The chemical problem posed by this site on the chemotaxis protein CheW, from a Deltaproteobacteria bacterium, was one of matching a mixed surface. Formed largely of β-strands, it placed aliphatic side chains beside charged ones and beside backbone groups available for hydrogen bonding. A binder had to cover nonpolar surface without depriving polar groups of partners. All structures and effects on binding described here came from computational prediction, and none was measured at the bench.

The target sequence was: MYITFYCGNFLFALPVADVMEIKRSFPITHVPKGPSYVEGIINLRGQIITAIHLAKRIGLVSYDDKKDYYHIIIKTSEEPVSILVEEIGEVISINEKDMEPVPEHLEGMDIKYIKNISKLYDNKLIIILDSDAIQQ

The starting design, an 80-residue helical minibinder, was: NEEEELKKAIEKAVKALQEVLKEARKKLKGSKDYDEIIMKAINLLRELENAKSPDGIRKALKEIIKFIKTLKKMIEELEQ

Modelled complex:
Amino acid sequence: MYITFYCGNFLFALPVADVMEIKRSFPITHVPKGPSYVEGIINLRGQIITAIHLAKRIGLVSYDDKKDYYHIIIKTSEEPVSILVEEIGEVISINEKDMEPVPEHLEGMDIKYIKNISKLYDNKLIIILDSDAIQQ
Amino acid sequence: NEEEELKKAIEKAVKALQEVLKEARKKLKGSKDYDEIIMKAINLLRELENAKSPDGIRKALKEIIKFIKTLKKMIEELEQ
């Protein structure tokens, strides 16, 4: 089972098992001298979580620089992180046979953050993120 | 057999949940109500995926079916 979400006019997905929480408009504390893709930190019930701007992290050229993002708090093999995305999509089923390897070039993204792609739903490209690569 | 029955029950409940969530998104997208609905659905599906025993799976399915009924009632009231 996968949850889909929108960022930079692309449709992304993560396994439901990787999702801890979804929050809208959660306060971010800015941290100085971090990487450009780090918006800051959030305090989730006493836990400090890094907030990552997804579009910046994966190298998207065009994205909506609006202030009202969604946080998807995700599990990784190490520390949880928050990814900032533009809109929450749907819960969908994707079978392994309907997954394709990531091509060497994909719409100007840095493909090291992408685990798989799928084209099965609505003739749209679904981009499955690598949560561990995002966190690193 | 019991394993096959349980697998079919999972598939049916998940499909029904996906259908009602599509309808909820259509009517409530961008609202706090939808944000809470999708997070509850994610939590229920994660619990179903993590369940290791037949009894654990049945318990998780019961919660999913209860949630589907709640969502259907909510959607019907919005159409009034």
């Amino acid at each position: 089972m996968y949850i889909t979400f929108y960022c930079g006019n692309f449709l992304f997905a993560l396994p439901v098992a990787d999702v801890m929480e979804i929050k809208r408009s959660f306060p971010i504390t800015h941290v100085p001298k971090g990487p450009s893709y780090v918006e800051g930190i959030i305090n989730l019930r006493g836990q400090i979580i890094t907030a990552i701007h997804l579009a910046k992290r994966i190298g998207l050229v065009s994205y909506d620089d609006k202030k009202d993002y969604y946080h998807i708090i995700i599990k990784t093999s190490e520390e949880p992180v928050s990814i900032l995305v533009e809109e929450i999509g749907e819960v969908i089923s994707i079978n392994e046979k309907d997954m394709e390897p990531v091509p060497e070039h994909l719409e100007g993204m840095d493909i090291k953050y992408i685990k798989n792609i799928s084209k099965l739903y609505d003739n749209k490209l679904i981009i499955i993120l690598d949560s561990d690569a995002i966190q690193q | 057999n019991e394993e096959e029955e349980l697998k079919k029950a999972i598939e049916k409940a998940v499909k029904a949940l996906q259908e009602v969530l599509k309808e909820a998104r259509k009517k409530l997208k961008g609202s706090k109500d939808y944000d809470e609905i999708i997070m509850k659905a994610i939590n229920l599906l994660r619990e179903l995926e993590n369940a290791k025993s037949p009894d654990g799976i049945r318990k998780a399915l019961k919660e999913i079916i209860k949630f589907i009924k709640t969502l259907k009632k909510m959607i019907e009231e919005l159409e009034q």

The binder's first helix lay along target M1 and the stretch from E87 to S93, and the following loop reached target E87 and R24. Its second helix met target I3, A17, V19, E21, I22 and Y70, as well as M1 and I88 to V91. Each mutant was made from the running best, initially the starting design, and compared with it.

The mutation Y34L, in the binder's second helix, made predicted binding far weaker. The tyrosine had formed a hydrogen bond to the backbone of target G89, which a leucine side chain cannot do. Loss of that bond was a plausible cause, although the mutant gave no reliable bound structure to inspect.

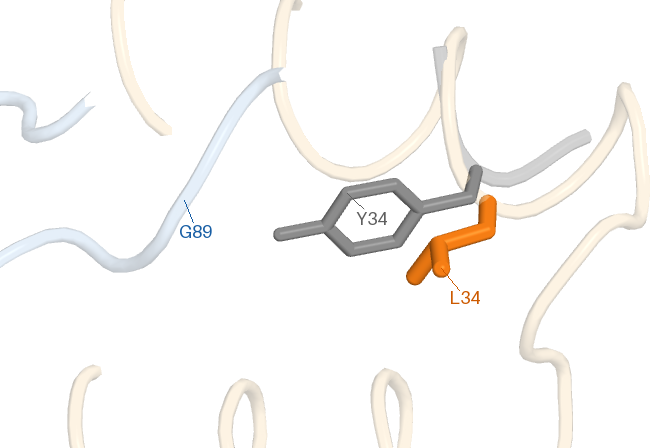
Y34L is shown near target G89, with the old side chain in gray, the new one in orange and target residues in blue. Each close-up shows one of several predicted models, with close polar atoms joined by dashes; some don't hold up in repeat predictions, and the text doesn't count them.

With G30V, in the loop, predicted binding was weaker. Valine retained the glycine's backbone hydrogen bond to target R24, so the contacts did not explain the loss. The loop may have needed a conformation more accessible to glycine.

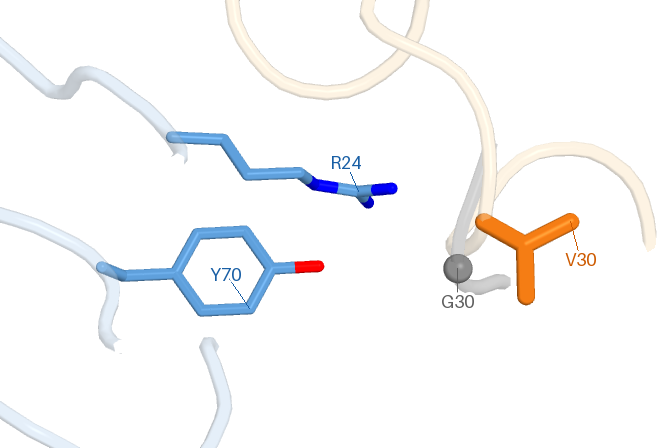
G30V is shown with target R24 and Y70.

Introducing I42Q in the second helix greatly weakened predicted binding. The isoleucine had rested against target I3 and V19, and with glutamine the complex could not be modelled with confidence. An amide would presumably have shed water there without finding polar partners in return.

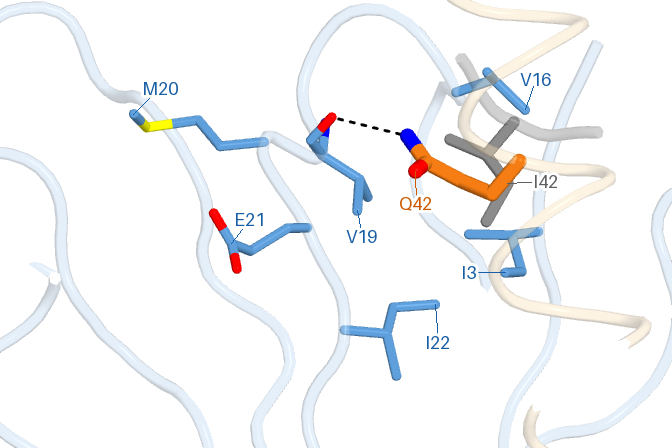
I42Q is shown with target I3, V16 and V19 to I22.

The double mutant R25K and G30E was predicted to bind more weakly. In the first helix, lysine preserved the arginine's salt bridge to target E87, but exchanged its contacts with G89 for a hydrogen bond to the I88 backbone. Glutamate at 30 lost the backbone bond to target R24 and only grazed that residue. Binder E49 gained packing against target M1, and the loss could not be assigned to either mutation alone.

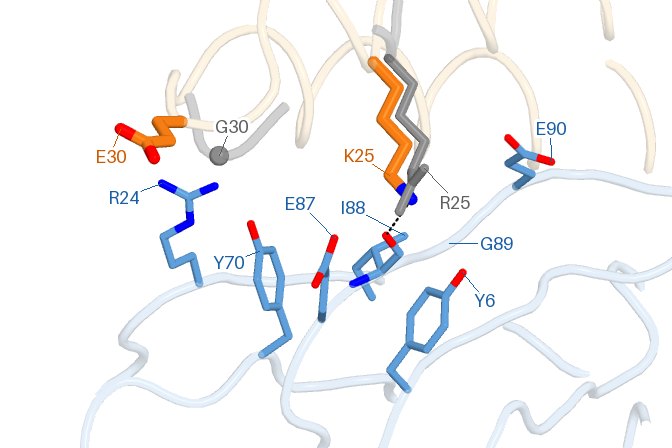
R25K and G30E are shown with target Y6, R24, Y70 and E87 to E90.

Pairing K22R with R25M, both in the first helix, led to much weaker predicted binding. The lysine had lain against target E90, while the arginine had engaged E87 and G89. Methionine offered neither a positive charge nor a side-chain hydrogen-bond donor, making it the likelier cause, but no dependable pose emerged and the mutations were not separated.

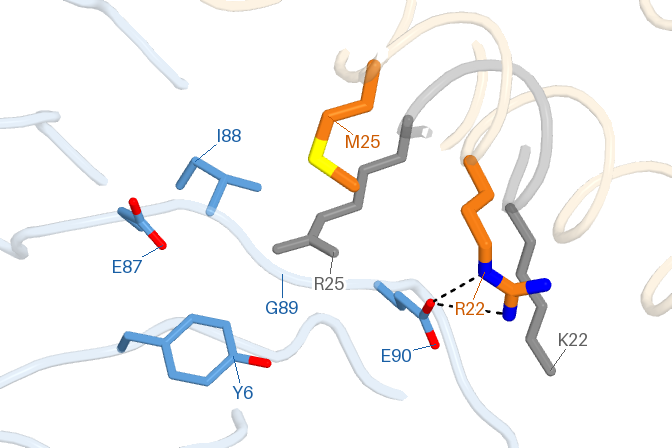
K22R and R25M are shown with target Y6 and E87 to E90.

Predicted binding was essentially unchanged by D35E, near the start of the second helix. The longer side chain gave up the aspartate's hydrogen bond to target Y70 but packed against both Y70 and R24, and binder M39 gained contact with target V19 and M20. That hydrogen bond appeared to be replaceable.

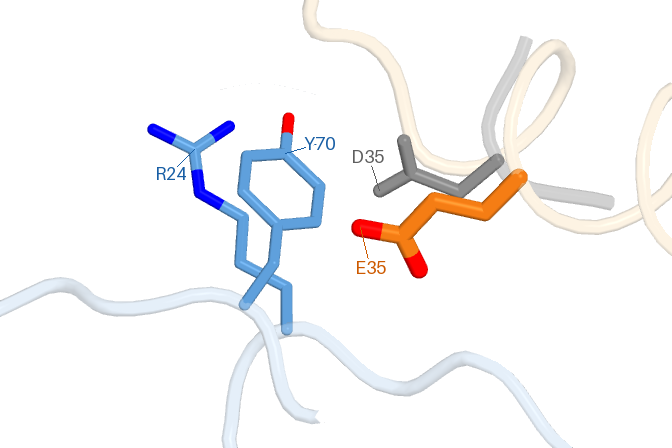
D35E is shown with target R24 and Y70.

The loop mutation S31Y left predicted binding about the same. Like serine, tyrosine scarcely reached target R24. Binder D35 moved from target Y70 to the R24 backbone, while binder Y34 and I38 gained packing on target I88 and V91, respectively, with no net benefit.

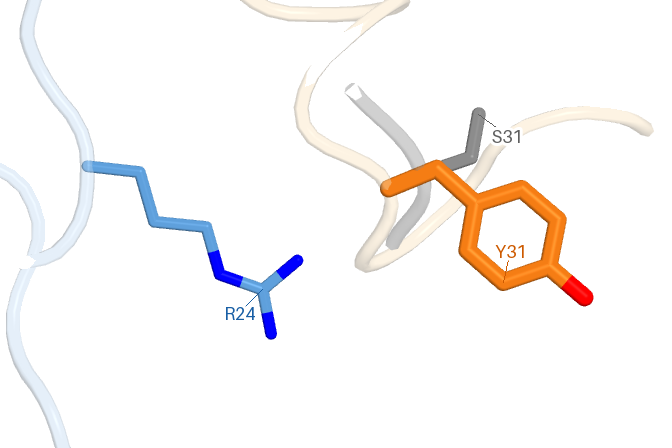
S31Y is shown with target R24.

R46Y, further along the second helix, weakened predicted binding. Tyrosine maintained the packing on target A17 but lost the arginine's hydrogen bond to the V19 backbone. The missing bond, a poor fit of the rigid ring, or both could have been responsible.

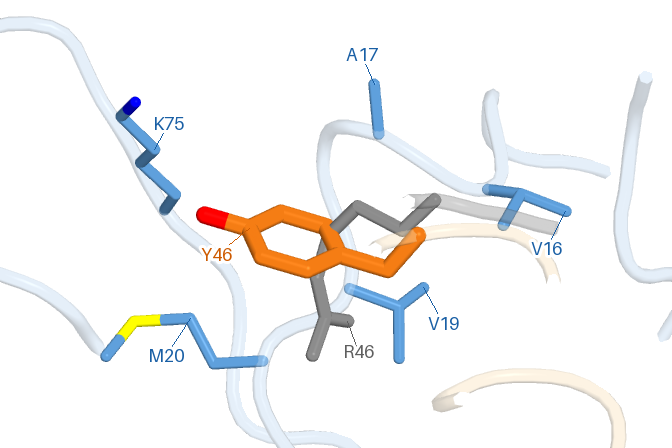
R46Y is shown with target V16, A17, V19, M20 and K75.

With M39N, also in the second helix, predicted binding was stronger, and the mutant became the running best. Methionine had packed against target E21 and I22. Asparagine stayed against I22 and added a hydrogen bond to its backbone, while binder E49 gained packing on target M1. A short amide probably suited this position because it could satisfy an exposed backbone group of the strand.

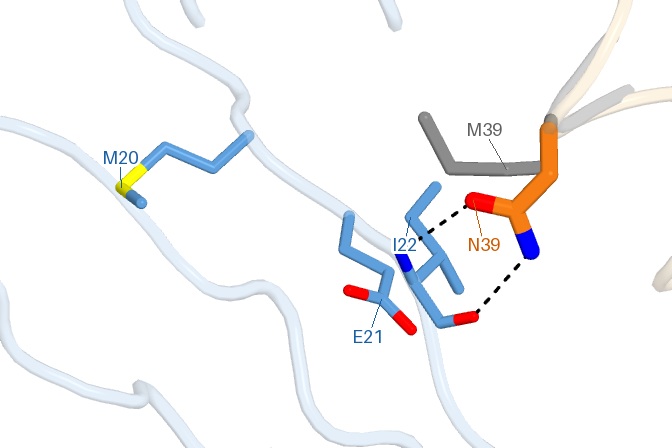
M39N is shown with target M20, E21 and I22.

On this background, Y34S gave weaker predicted binding. Serine lost the bond to target G89 and made no persistent contact, its hydroxyl apparently too close to the helix to reach. Binder R25 also lost its salt bridge to target E87, its bond to the I88 backbone and its packing on G89, although binder K22 gained a salt bridge to E90. The tyrosine may therefore have helped to position R25.

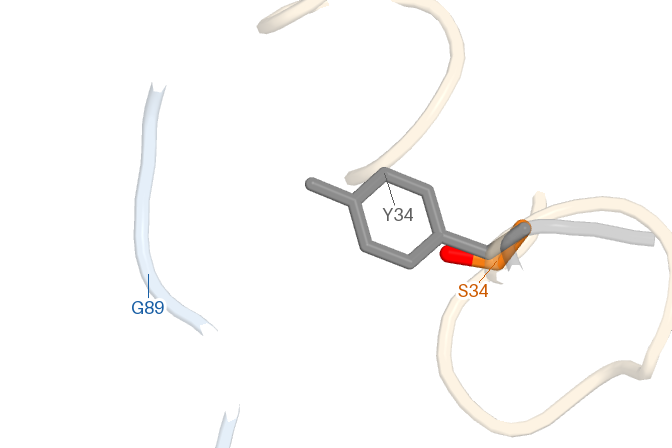
Y34S is shown with target G89.

Predicted binding fell sharply when V14I and R25K were combined in the first helix. Isoleucine packed on target M1 as valine had. Lysine, however, only brushed target I88, G89 and E90, losing the arginine's backbone bonds and its salt bridge to E87, and binder Y34 lost its bond to G89. This pointed toward R25K without isolating it, since a lysine amine cannot span as many acceptors as a guanidinium group.

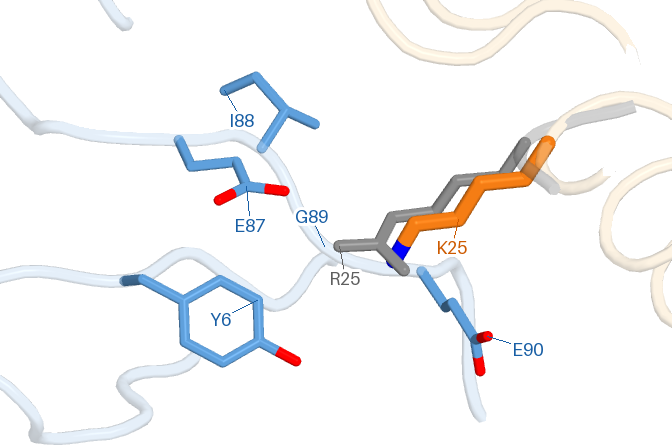
R25K is shown with target Y6 and E87 to E90.

The mutation D35V strengthened predicted binding and was carried forward alongside M39N. In the preceding design, the aspartate had formed a salt bridge with target R24 and a hydrogen bond with Y70. Valine instead packed against target I22 and Y70, and binder I42 shifted from target I22 to V16. Given that glutamate had changed little, nonpolar cover seemed to serve this spot better than an acid, whose polar contacts may barely have repaid the cost of desolvation.

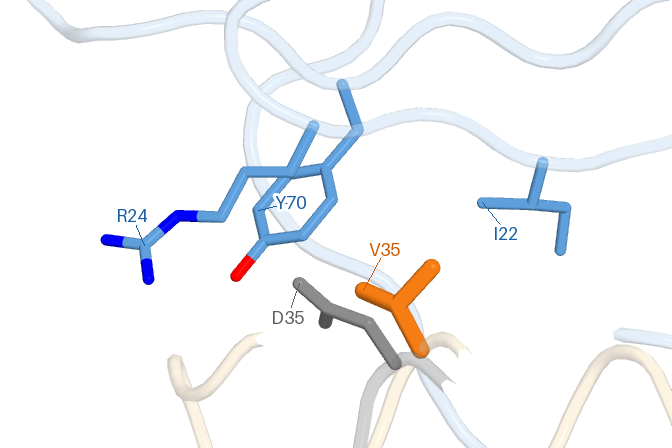
D35V is shown with target I22, R24 and Y70.

E49Q, toward the end of the second helix, had no appreciable effect on predicted binding. The glutamate had packed on target M1 and bonded to its backbone, whereas glutamine made only glancing contact with M1 and A17. These peripheral interactions evidently contributed little.

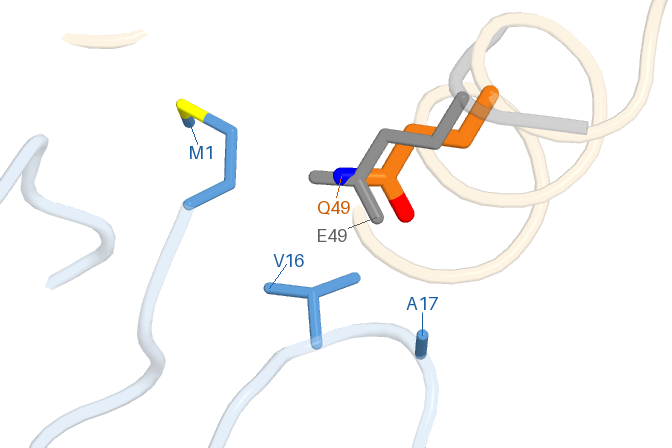
E49Q is shown with target M1, V16 and A17.

Together, R25Y and I42Y produced far weaker predicted binding. Tyrosine at 25 lay against target G89 and E90 but lacked the arginine's salt bridge and backbone bonds. Tyrosine at 42 kept the contacts with target I3, V16 and V19 and extended to I22 and V91. Binder L45 gained target M1, but binder K29 lost E87 and I38 lost I3. Crowding at 42 or the lost polar contacts at 25 could each have outweighed the broader packing.

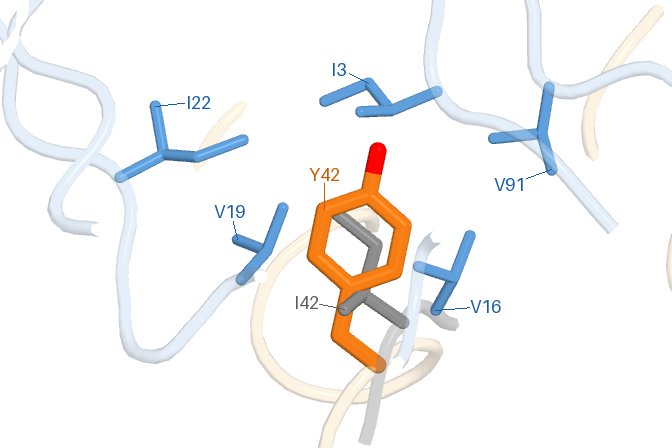
I42Y is shown with target I3, V16, V19, I22 and V91.

For L21I in the first helix combined with I42L, predicted binding was stronger, and both mutations entered the running best. Residue 21 remained against target V91, while residue 42 kept V16 and exchanged I3 and V19 for I22. Binder Q18 gained packing on target I92, and binder R25 traded its G89 backbone bond for packing and a salt bridge with E90. Binder R46 no longer lay near the like-charged target K75, and binder E49 lost its bond to M1. The altered branching may have reseated the helices, though neither mutation could be credited alone.

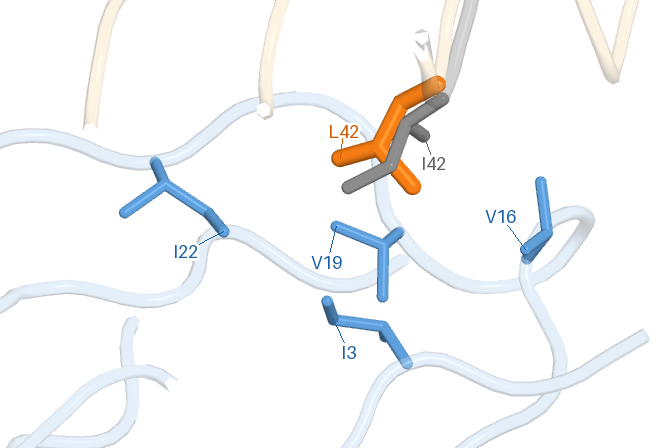
I42L is shown with target I3, V16, V19 and I22.

The second-helix pair K32D and R46A left predicted binding much as it was. Aspartate formed a salt bridge with target R24, which lysine had hardly contacted, while alanine relinquished the arginine's bonds to the target V19 and M20 backbone. Binder L42 gained target V19, but binder R25 lost its E90 salt bridge, K29 its packing on E87 and L45 its packing on V91. Either gains offset losses, or the arginine mattered little and the earlier tyrosine had simply fitted poorly.

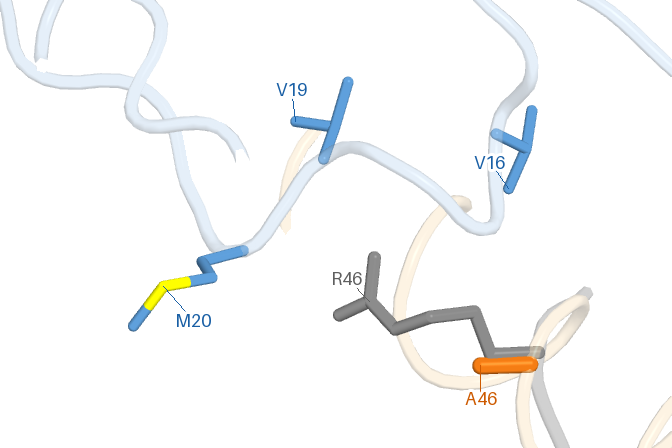
R46A is shown with target V16, V19 and M20.

No real change in predicted binding followed K29R, in the loop. Arginine reproduced the lysine's packing and salt bridge with target E87, suggesting that either long, basic side chain sufficed.

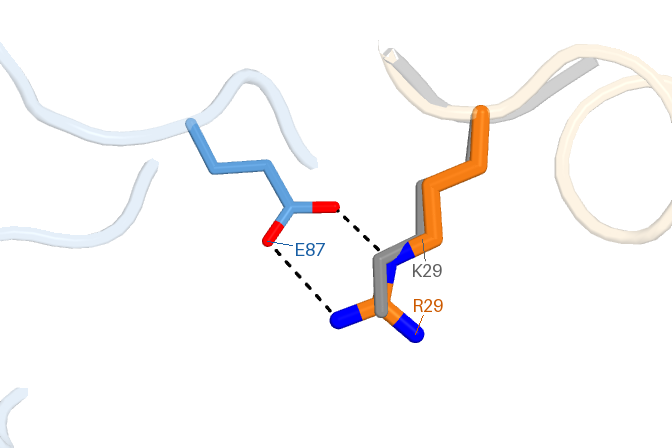
K29R is shown with target E87.

K59R, in the third helix, was neutral for predicted binding. Neither side chain made lasting contact with the target, as expected for a position away from the interface.

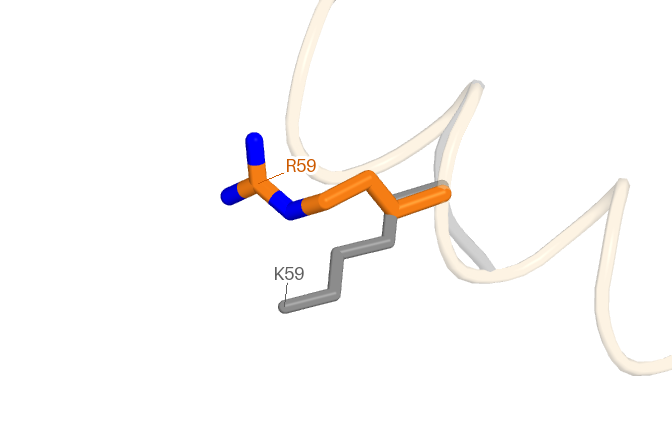
K59R is shown with no target residue close enough to be drawn.

With D33I and L42V, both in the second helix, predicted binding stayed about level. Residue 33 had no stable target contact in either form. Valine at 42 kept target V16 and exchanged I22 for I3 and V19. Binder I38 gained target E90, E49 regained its bond to M1, and R46 moved a backbone bond from target M20 to V16. Binder I21 lost target V91, however, and R25 its E90 salt bridge. The patch seemed to accommodate a smaller aliphatic residue through rearrangement.

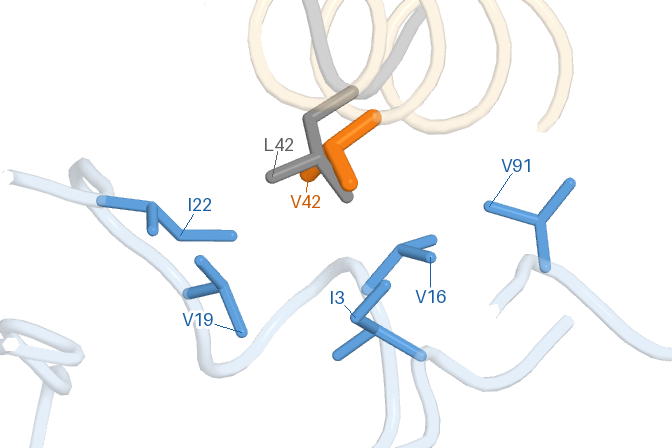
L42V is shown with target I3, V16, V19, I22 and V91.

The best design overall carried L21I, D35V, M39N and I42L. It had a confidently modelled interface and far stronger predicted binding than the starting design.

Its sequence was: NEEEELKKAIEKAVKALQEVIKEARKKLKGSKDYVEIINKALNLLRELENAKSPDGIRKALKEIIKFIKTLKKMIEELEQ

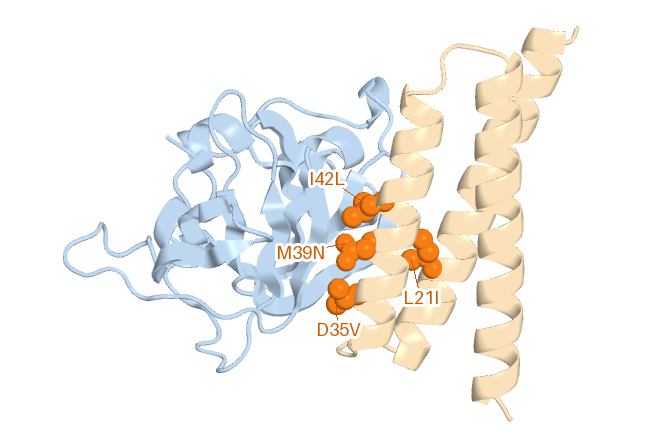
The final complex is shown with the target in pale blue, the binder in pale orange and side chains that differ from the start as orange spheres.

Taken together, the predictions favored aliphatic packing bordered by side chains that reached the target's backbone. Binder position 42, over target V16 and its neighbors, accepted leucine, isoleucine or valine, and position 35 favored valine over an acid against target I22 and Y70. Binder V14, I21, I38 and L45 completed the nonpolar face over target M1, I3, I88 and V91, although their individual requirements were not established. The favored polar contacts were asparagine at 39 to the target I22 backbone, tyrosine at 34 to the G89 backbone, and arginine at 25 to E87, E90 and the I88 backbone. The loop was best served by glycine at 30 and took either lysine or arginine at 29, opposite target E87, while binder positions 31, 49 and 59 tolerated the changes tried.

The predictions argued against glutamine at 42, leucine or serine at 34, valine at 30 and tyrosine at 46. They also cautioned against tyrosine at 42 and any replacement of R25, since every mutant with such a change had weaker predicted binding, although each carried a second mutation.